Scientist: The target is 5,10-methylenetetrahydrofolate reductase, possibly just one domain of it, and the binder is an antibody Fv.

Target: MILTKLVPYNDIKKQLDKKNKIGIVSCNSCAKICGTGGEKEMVKLSERLKKEKYSVVDTDLIGAPCMINQLKKDELKGDTTIVLACVSGIYNLKKIFPKKKIIPGLKTIGLAAIDKNNKPRLIKRLED

Starting Fv: VH: QVKLVQSGAEVKKPGASVKVSCKASGYTFTLYPIAWVRQAPGQGLEWIGEIDPKYGETNYAQKFQGRATMTADTSTSTVYMELSSLRSEDTAVYYCARSEGRGMGLGVWGQGTTVTVSS VL: DIQMTQSPSSLSASVGDRVTITCQASQDILFFLNWYQQKPGKAPKLLIYYTSYRQSGVPSRFSGSGSGTDYTFTISSLQPEDIATYYCQQSYSYTPTFGGGTKVEIK

A model of the two together, with the target as the first chain:
């Protein structure tokens, strides 16, 4: 699996305009296990943006966005999409939606293994 | 707190239709597909299809194409599965289950609805 | 449709035994393989998803492994409460399919 961490909220916000119609898409596998994505983290980000008067028009979960043949060419609402996924998931979404503005919401740290307690342990750090 | 509650048992004659409901609670209904799985007496599990409540998009197993119809009512957080042209071999327990996302498992299951088709 | 061949169809083992169940897919399913437990009269319960990830609350004695077409589910030390039927399921395609099931009994 891939270990990720959240991009700081202010770094995401710097890429946004109040006129944007924002979608949020999250990986529901690696990102959920890391605690950087899944429904809880996606809803938290949506509510924070809404409180700050941004227009969040869509939220969606994708099980394994890193697997391109698992993605449907479904329409995502909005002109701007924040993606809570690893670099592989972000790459695939950019490929399927080449005209959307894709903002990475996670930083990919490296390869991890799951321990007996279902917690990710870093095996190898990827260099940026 | 995530819960799927299904409608009660049905007894039908061959050629009739049955419509089973599945009411979701404890989560954001539109974020997760709902699948339907059946189990005939003494048999294994058989996937029927799924619906994405957000867009109303459906996928059906080839065996059920043309006989199964799934719909979602987002205002009541309820999914419906209708099976038409019933035969005795459609006698089974019908489960709804929440998909944890495409490619992932079915993480939450309803209690099951027994459908009996007899002449 | 992707066919899932699960073996054995049934087994009996003693408390404390290691139990191994296998599934073979008719094509590469790229780790999209899940395992369910079903006790008599109950709905199935997800134990393992995406080959090796345990669902929340699932004891560590349950594990999964595999790749390509060949996948394995293991109970490291069988307990009395593990009497159930176990099913694999591929979730790679848009029309997921289950294996035939493995009934596990205590001797």
């Amino acid at each position: 699996m891939i270990l990720t961490k959240l991009v700081p909220y202010n770094d995401i916000k710097k890429q946004l305009d109040k006129k944007n119609k924002i979608g949020i898409v999250s990986c529901n596998s690696c990102a959920k296990i890391c605690g950087t994505g899944g429904e809880k983290e996606m809803v938290k980000l949506s509510e924070r943006l809404k409180k700050e008067k941004y227009s969040v028009v869509d939220t969606d979960l994708i099980g394994a966005p890193c697997m391109i043949n698992q993605l449907k060419k479904d329409e995502l609402k909005g002109d701007t999409t924040i993606v809570l996924a690893c670099v592989s998931g972000i790459y695939n979404l950019k490929k399927i939606f080449p005209k959307k503005k894709i903002i990475p919401g996670l930083k990919t740290i490296g390869l991890a293994a799951i321990d007996k307690n279902n917690k990710p342990r870093l095996i190898k750090r990827l260099e940026d | 707190q995530v819960k799927l509650v299904q409608s009660g048992a049905e007894v039908k004659k061959p050629g009739a239709s049955v419509k089973v409901s599945c009411k979701a609670s404890g989560y954001t209904f539109t974020l997760y597909p709902i699948a339907w799985v059946r189990q005939a007496p003494g048999q294994g599990l058989e996937w029927i299809g799924e619906i994405d409540p957000k867009y109303g998009e459906t996928n059906y197993a080839q065996k059920f194409q043309g006989r199964a119809t799934m719909t979602a009512d987002t205002s009541t957080s309820t999914v419906y599965m209708e099976l038409s042209s019933l035969r005795s071999e459609d006698t089974a327990v019908y489960y709804c289950a929440r998909s944890e996302g495409r490619g992932m498992g079915l993480g939450v299951w309803g209690q099951g609805t027994t459908v009996t088709v007899s002449s | 449709d992707i066919q899932m061949t699960q073996s054995p169809s049934s087994l009996s083992a003693s408390v404390g035994d290691r139990v191994t169940i296998t599934c073979q897919a008719s094509q590469d399913i790229l780790f999209f393989l899940n395992w369910y437990q079903q006790k008599p009269g109950k709905a199935p319960k997800l134990l393992i998803y995406y080959t090796s990830y345990r669902q929340s609350g699932v004891p560590s004695r349950f594990s999964g492994s595999g790749s390509g077409t060949d996948y394995t589910f293991t109970i490291s030390s069988l307990q009395p409460e593990d009497i159930a039927t176990y099913y694999c399921q591929q979730s790679y395609s848009y029309t997921p399919t289950f294996g035939g099931g493995t009934k596990v009994e205590i001797k």

What is the site like?

Colleague: It spans helices, strands and loops, mixing acidic residues such as E39 and D58 with hydrophobic ones such as I33 and M67. Numbering is sequential along each chain. Every structure and binding outcome here is computed, not measured.

Scientist: Does VH E57K with VL S52A make a weaker binder?

Colleague: No, it is predicted to be stronger, and becomes the template. VH E57 pairs with target K72 but sits near the like-charged D74. Lysine forms no lasting contact, nor does either residue at VL 52. Relief of repulsion may help, though neither replacement is tested alone.

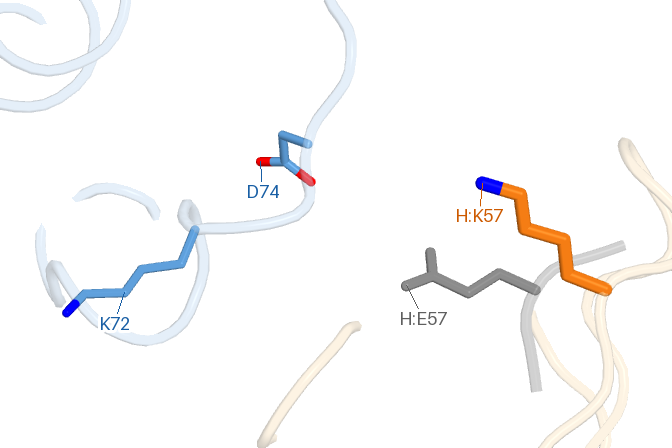
VH E57K near target K72 and D74, with the old side chain gray, the new one orange and target residues blue. In every panel, a dashed line is a polar contact in that particular model; the discussion ignores those that don't recur across predictions.

Scientist: Would VH E100Q/R102K bind less well than the template?

Colleague: No, about as well in the prediction, so the template stays. VH Q100 keeps the backbone hydrogen bond to target N28. VH 102 trades its salt bridge with D74 for contact with Q70, while VH K57 picks up D74, perhaps compensating.

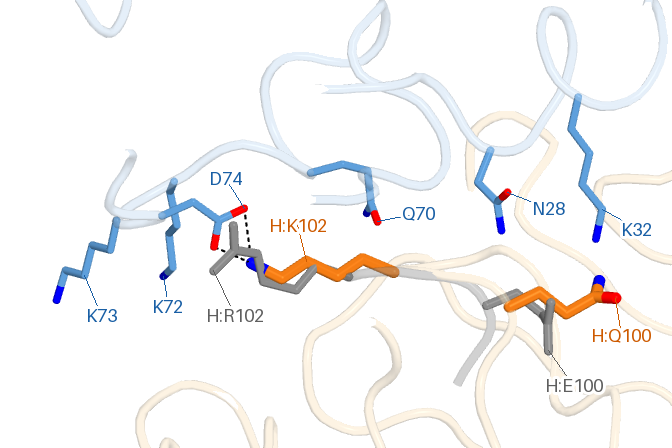
VH E100Q/R102K with target N28, K32, Q70 and D74.

Scientist: Is VH E100Q/R102K/M104P a gain, a loss or neutral?

Colleague: A large predicted gain, and the new template. The pose shifts: VH P104 rests against target S29 and G63, where methionine met G63 and A64. VH Q100 adds a hydrogen bond to K32, and VH K102 bonds backbone to backbone with A64. Only proline distinguishes this from the previous round, so it makes the difference in this background, possibly by stiffening CDR-H3.

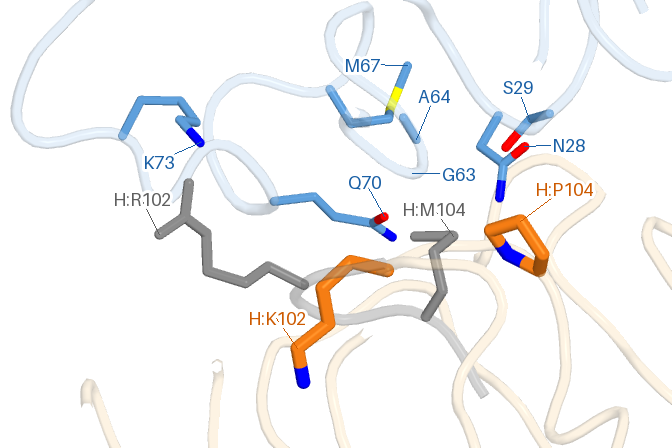
VH R102K/M104P with target S29, G63, A64 and Q70.

Scientist: Does VH L31Q with VL Y49N/R54I raise affinity?

Colleague: No, predicted affinity falls sharply. VH 31 gives up packing against target E39, M42 and D60 for hydrogen bonds to T59. VL N49 loses I33, and VL I54 keeps the backbone bond to N118 but loses the bond to K116. The new polar contacts apparently cannot cover those losses.

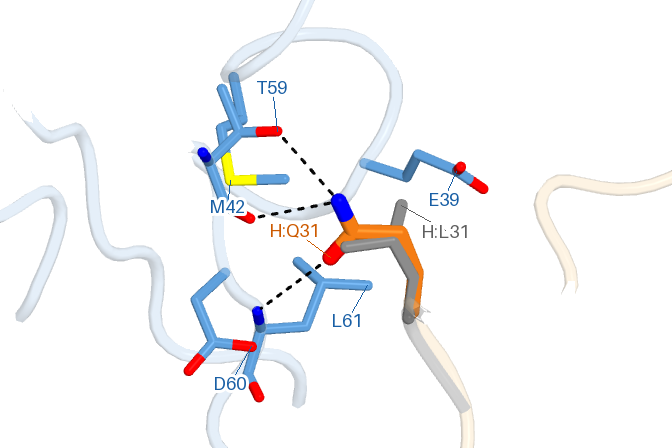
VH L31Q with target E39, M42, T59 and D60.

Scientist: Would you expect VH Y55W/K102S with VL R54L to destabilise the complex?

Colleague: Yes, severely, and the prediction offers no reliable pose. In the template, VH Y55 only grazes the target, VH K102 bonds to A64 through its backbone, and VL R54 holds K116 and N118. Leucine cannot reproduce arginine's side-chain hydrogen bonding, but the blame cannot be divided.

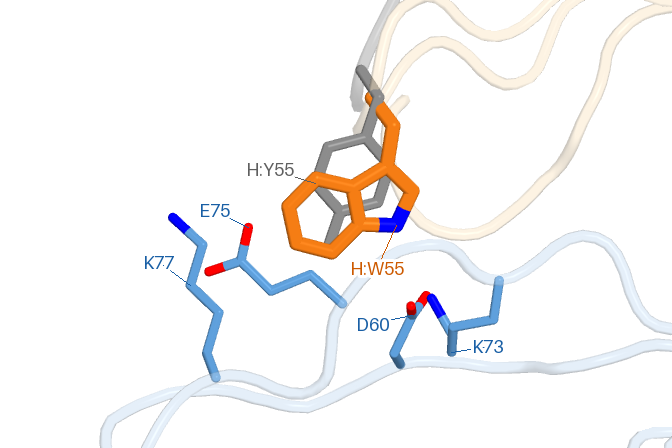
VH Y55W with target D60, K73, E75 and K77.

Scientist: Does VH N59H with VL L30G weaken binding?

Colleague: No, the modelled binding is equivalent, and the template stands. VH 59 loses a faint touch on target K72, and VL 30 loses its contact with M67. Both look dispensable here.

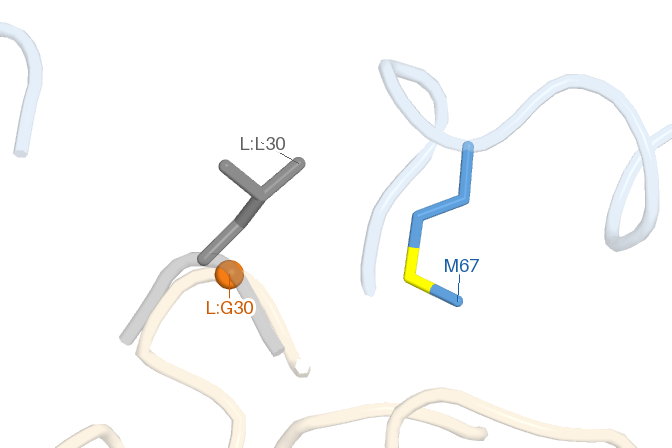
VL L30G beside target M67.

Scientist: Would VH G101L with VL Y53F/Y94F bind less well?

Colleague: Yes, far less well by prediction, with no trustworthy pose. VH G101 lies close to target N28 and G63, where leucine may not fit. VL Y53 covers I33, I114 and N118, and VL Y94 hydrogen-bonds to the backbone of N69 and L71. Both lose their hydroxyls, so there are several possible causes.

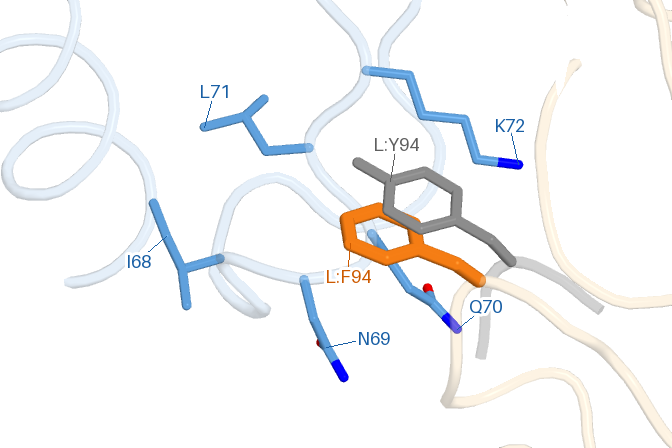
VL Y94F with target N69, Q70, L71 and K72.

Scientist: How would you label VH P33Y/G105S with VL T95P?

Colleague: A predicted gain, and all three are carried forward. None of the old residues has a stable contact, and of the new ones only VH Y33 brushes target K72. Elsewhere, VH T28 gains a bond to E39 and VH Y55 one to E75, while VH Q100 loses its bonds. The benefit may come indirectly, through loop shape.

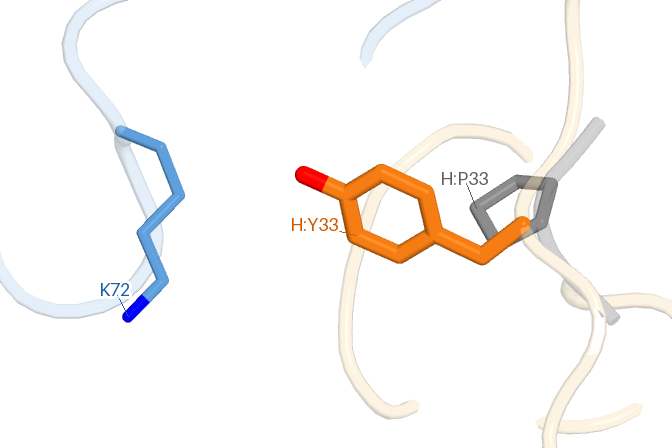
VH P33Y beside target K72.

Scientist: Is VH Q100E with VL Y53R/S91A an affinity gain?

Colleague: No, expected affinity drops. VH 100 stays marginal, and VL A91 keeps the backbone bond to target Q70. VL R53 abandons I33, I114 and N118 for M1 and a hydrogen bond to S29. That largely hydrophobic patch probably prefers a ring to a charge.

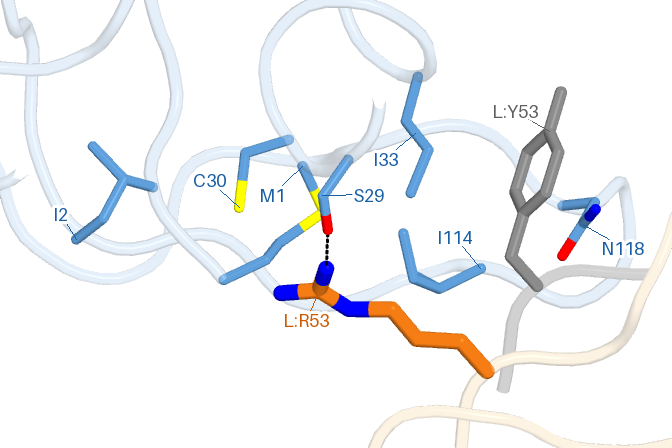
VL Y53R with target M1, S29, I33, I114 and N118.

Scientist: Would VL Y53Q/Y92K destabilise the complex?

Colleague: Yes, it is predicted to be less stable. VL Q53 retains only target I33. VL K92 still meets M67, but its backbone bond moves from Q70 to N69. Reduced coverage by VL 53 is again a plausible cause.

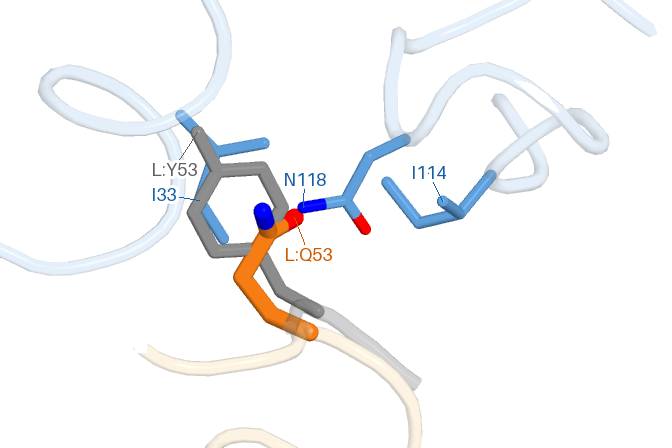
VL Y53Q with target I33, I114 and N118.

Scientist: And does VL Y50F/R54Y give a weaker binder?

Colleague: Yes, much weaker in the model. VL 50 loses target M1, C30 and I33. VL Y54 keeps the backbone bond to N118 but no longer lies against it or bonds to K116. Every variant lacking this arginine fares badly, though each carries other replacements.

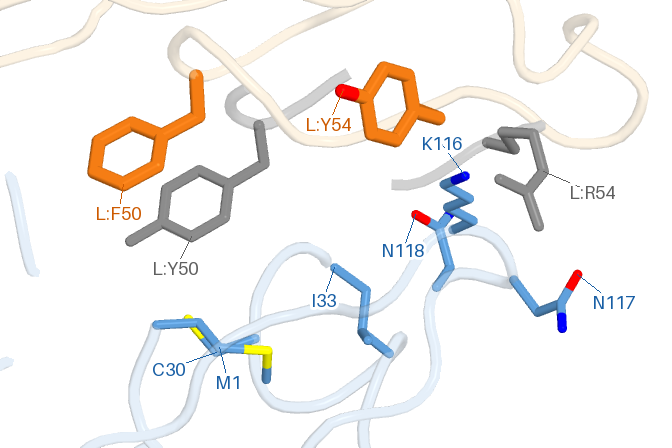
VL Y50F/R54Y with target M1, C30, I33, K116 and N118.

Scientist: Would VH K57R with VL Y50P/Y92N bind less well?

Colleague: No, predicted binding is similar, so the template is kept. VH 57 goes from no lasting contact to a salt bridge with target D74, albeit near the positive K72. VL P50 merely skims I33, and VL N92 loses M67 and shifts its backbone bond to N69. Either these effects cancel or those tyrosines matter less than their contacts suggest.

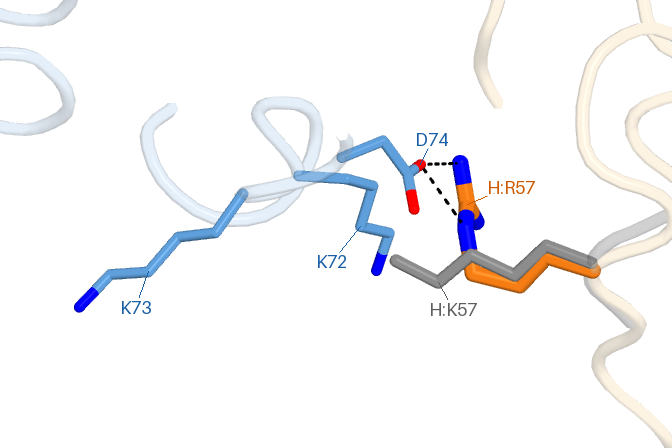
VH K57R with target K72, K73 and D74.

Scientist: Gain, loss or neutral for VH L31R/G101I with VL Y53N?

Colleague: A large predicted loss, without a dependable pose. VH L31 normally nestles against target E39, M42, D60 and L61, and asparagine is small for the patch under VL Y53. VH G101 lies near N28 and L61 through G63. Both variants enlarging it lose the pose, suggesting crowding, but both also alter VL 53.

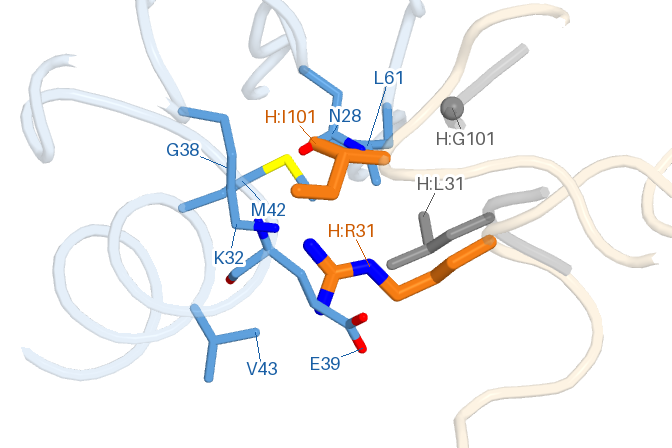
VH L31R/G101I laid onto the template's pose, with target N28, E39, M42 and L61.

Scientist: Does VH L31R/Y32F with VL Y53W improve affinity?

Colleague: No, computed affinity is about the same, and the template remains. VH R31 keeps most of leucine's packing, adding a salt bridge to target E39 and a hydrogen bond to T59. VH F32 loses its bond to E39 but still touches it and L61. VL W53 covers I33 and I114, exchanging N118 for K32. So arginine at VH 31 is unlikely to explain the previous round by itself.

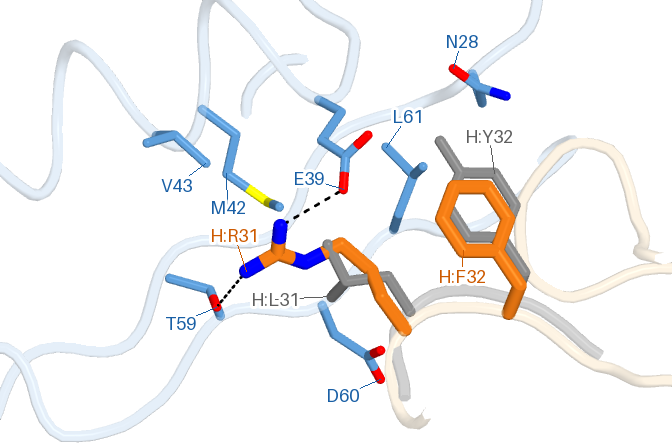
VH L31R/Y32F with target E39, M42, T59 and L61.

Scientist: Would you expect VH K54Y with VL F32I to destabilise the complex?

Colleague: Yes, the prediction is markedly worse. VH 54 exchanges a salt bridge with target D58 and a bond to the T59 backbone for a hydrogen bond to K77. VL I32 keeps M67 but loses A64. Losing either the charge pair or the broad ring could be responsible.

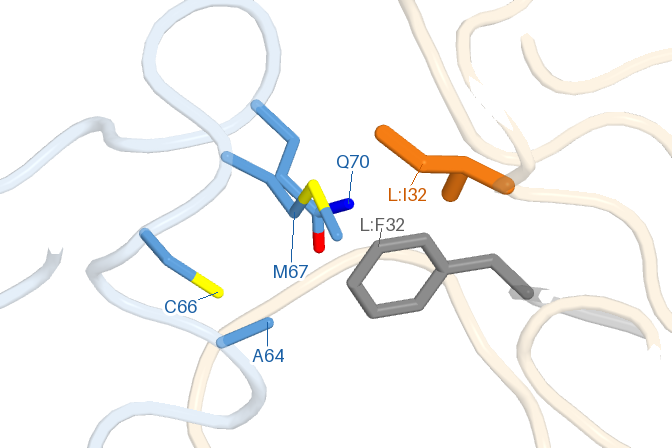
VL F32I with target A64, C66, M67 and Q70.

Scientist: Which design is best overall?

Colleague: The template from round eight, carrying VH P33Y/E57K/E100Q/R102K/M104P/G105S and VL S52A/T95P. It is predicted to bind far better than the start, with a confidently modelled interface.

Final Fv: VH: QVKLVQSGAEVKKPGASVKVSCKASGYTFTLYYIAWVRQAPGQGLEWIGEIDPKYGKTNYAQKFQGRATMTADTSTSTVYMELSSLRSEDTAVYYCARSQGKGPSLGVWGQGTTVTVSS VL: DIQMTQSPSSLSASVGDRVTITCQASQDILFFLNWYQQKPGKAPKLLIYYTAYRQSGVPSRFSGSGSGTDYTFTISSLQPEDIATYYCQQSYSYPPTFGGGTKVEIK

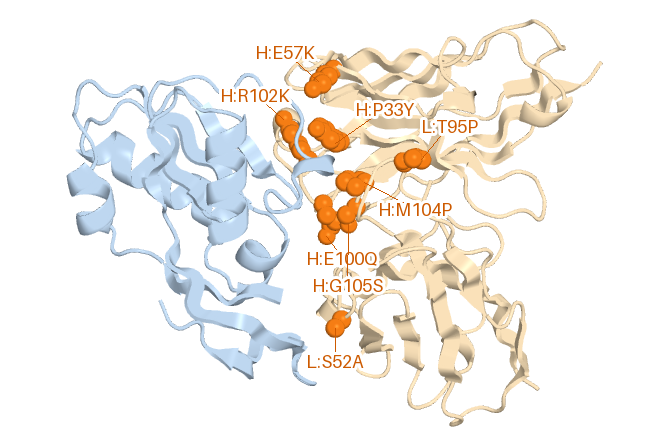
The final complex, with the target pale blue, the binder pale orange and side chains differing from the start as orange spheres.

Scientist: So what does this target want from a binder?

Colleague: The predictions favor positive and hydrogen-bonding side chains facing its acidic residues: VH K54 at D58, VH K102 at D60, and VH T28 and Y32 at E39. VH 31 suits leucine, or arginine, against M42 and L61. In CDR-H3, they favor proline at VH 104, which ends up against Q70, and glycine at VH 101.

On VL, they favor a large aromatic at 53, tyrosine or tryptophan, over target I33 and I114, arginine at 54 beside K116 and N118, and phenylalanine at 32 against A64 and M67.

They disfavor bulk at VH 101, nonaromatic polar residues at VL 53, hydrophobic replacements at VL 54, and possibly an acid at VH 57 near target D74. Most of this is inferred from combined replacements, so each individual preference remains tentative.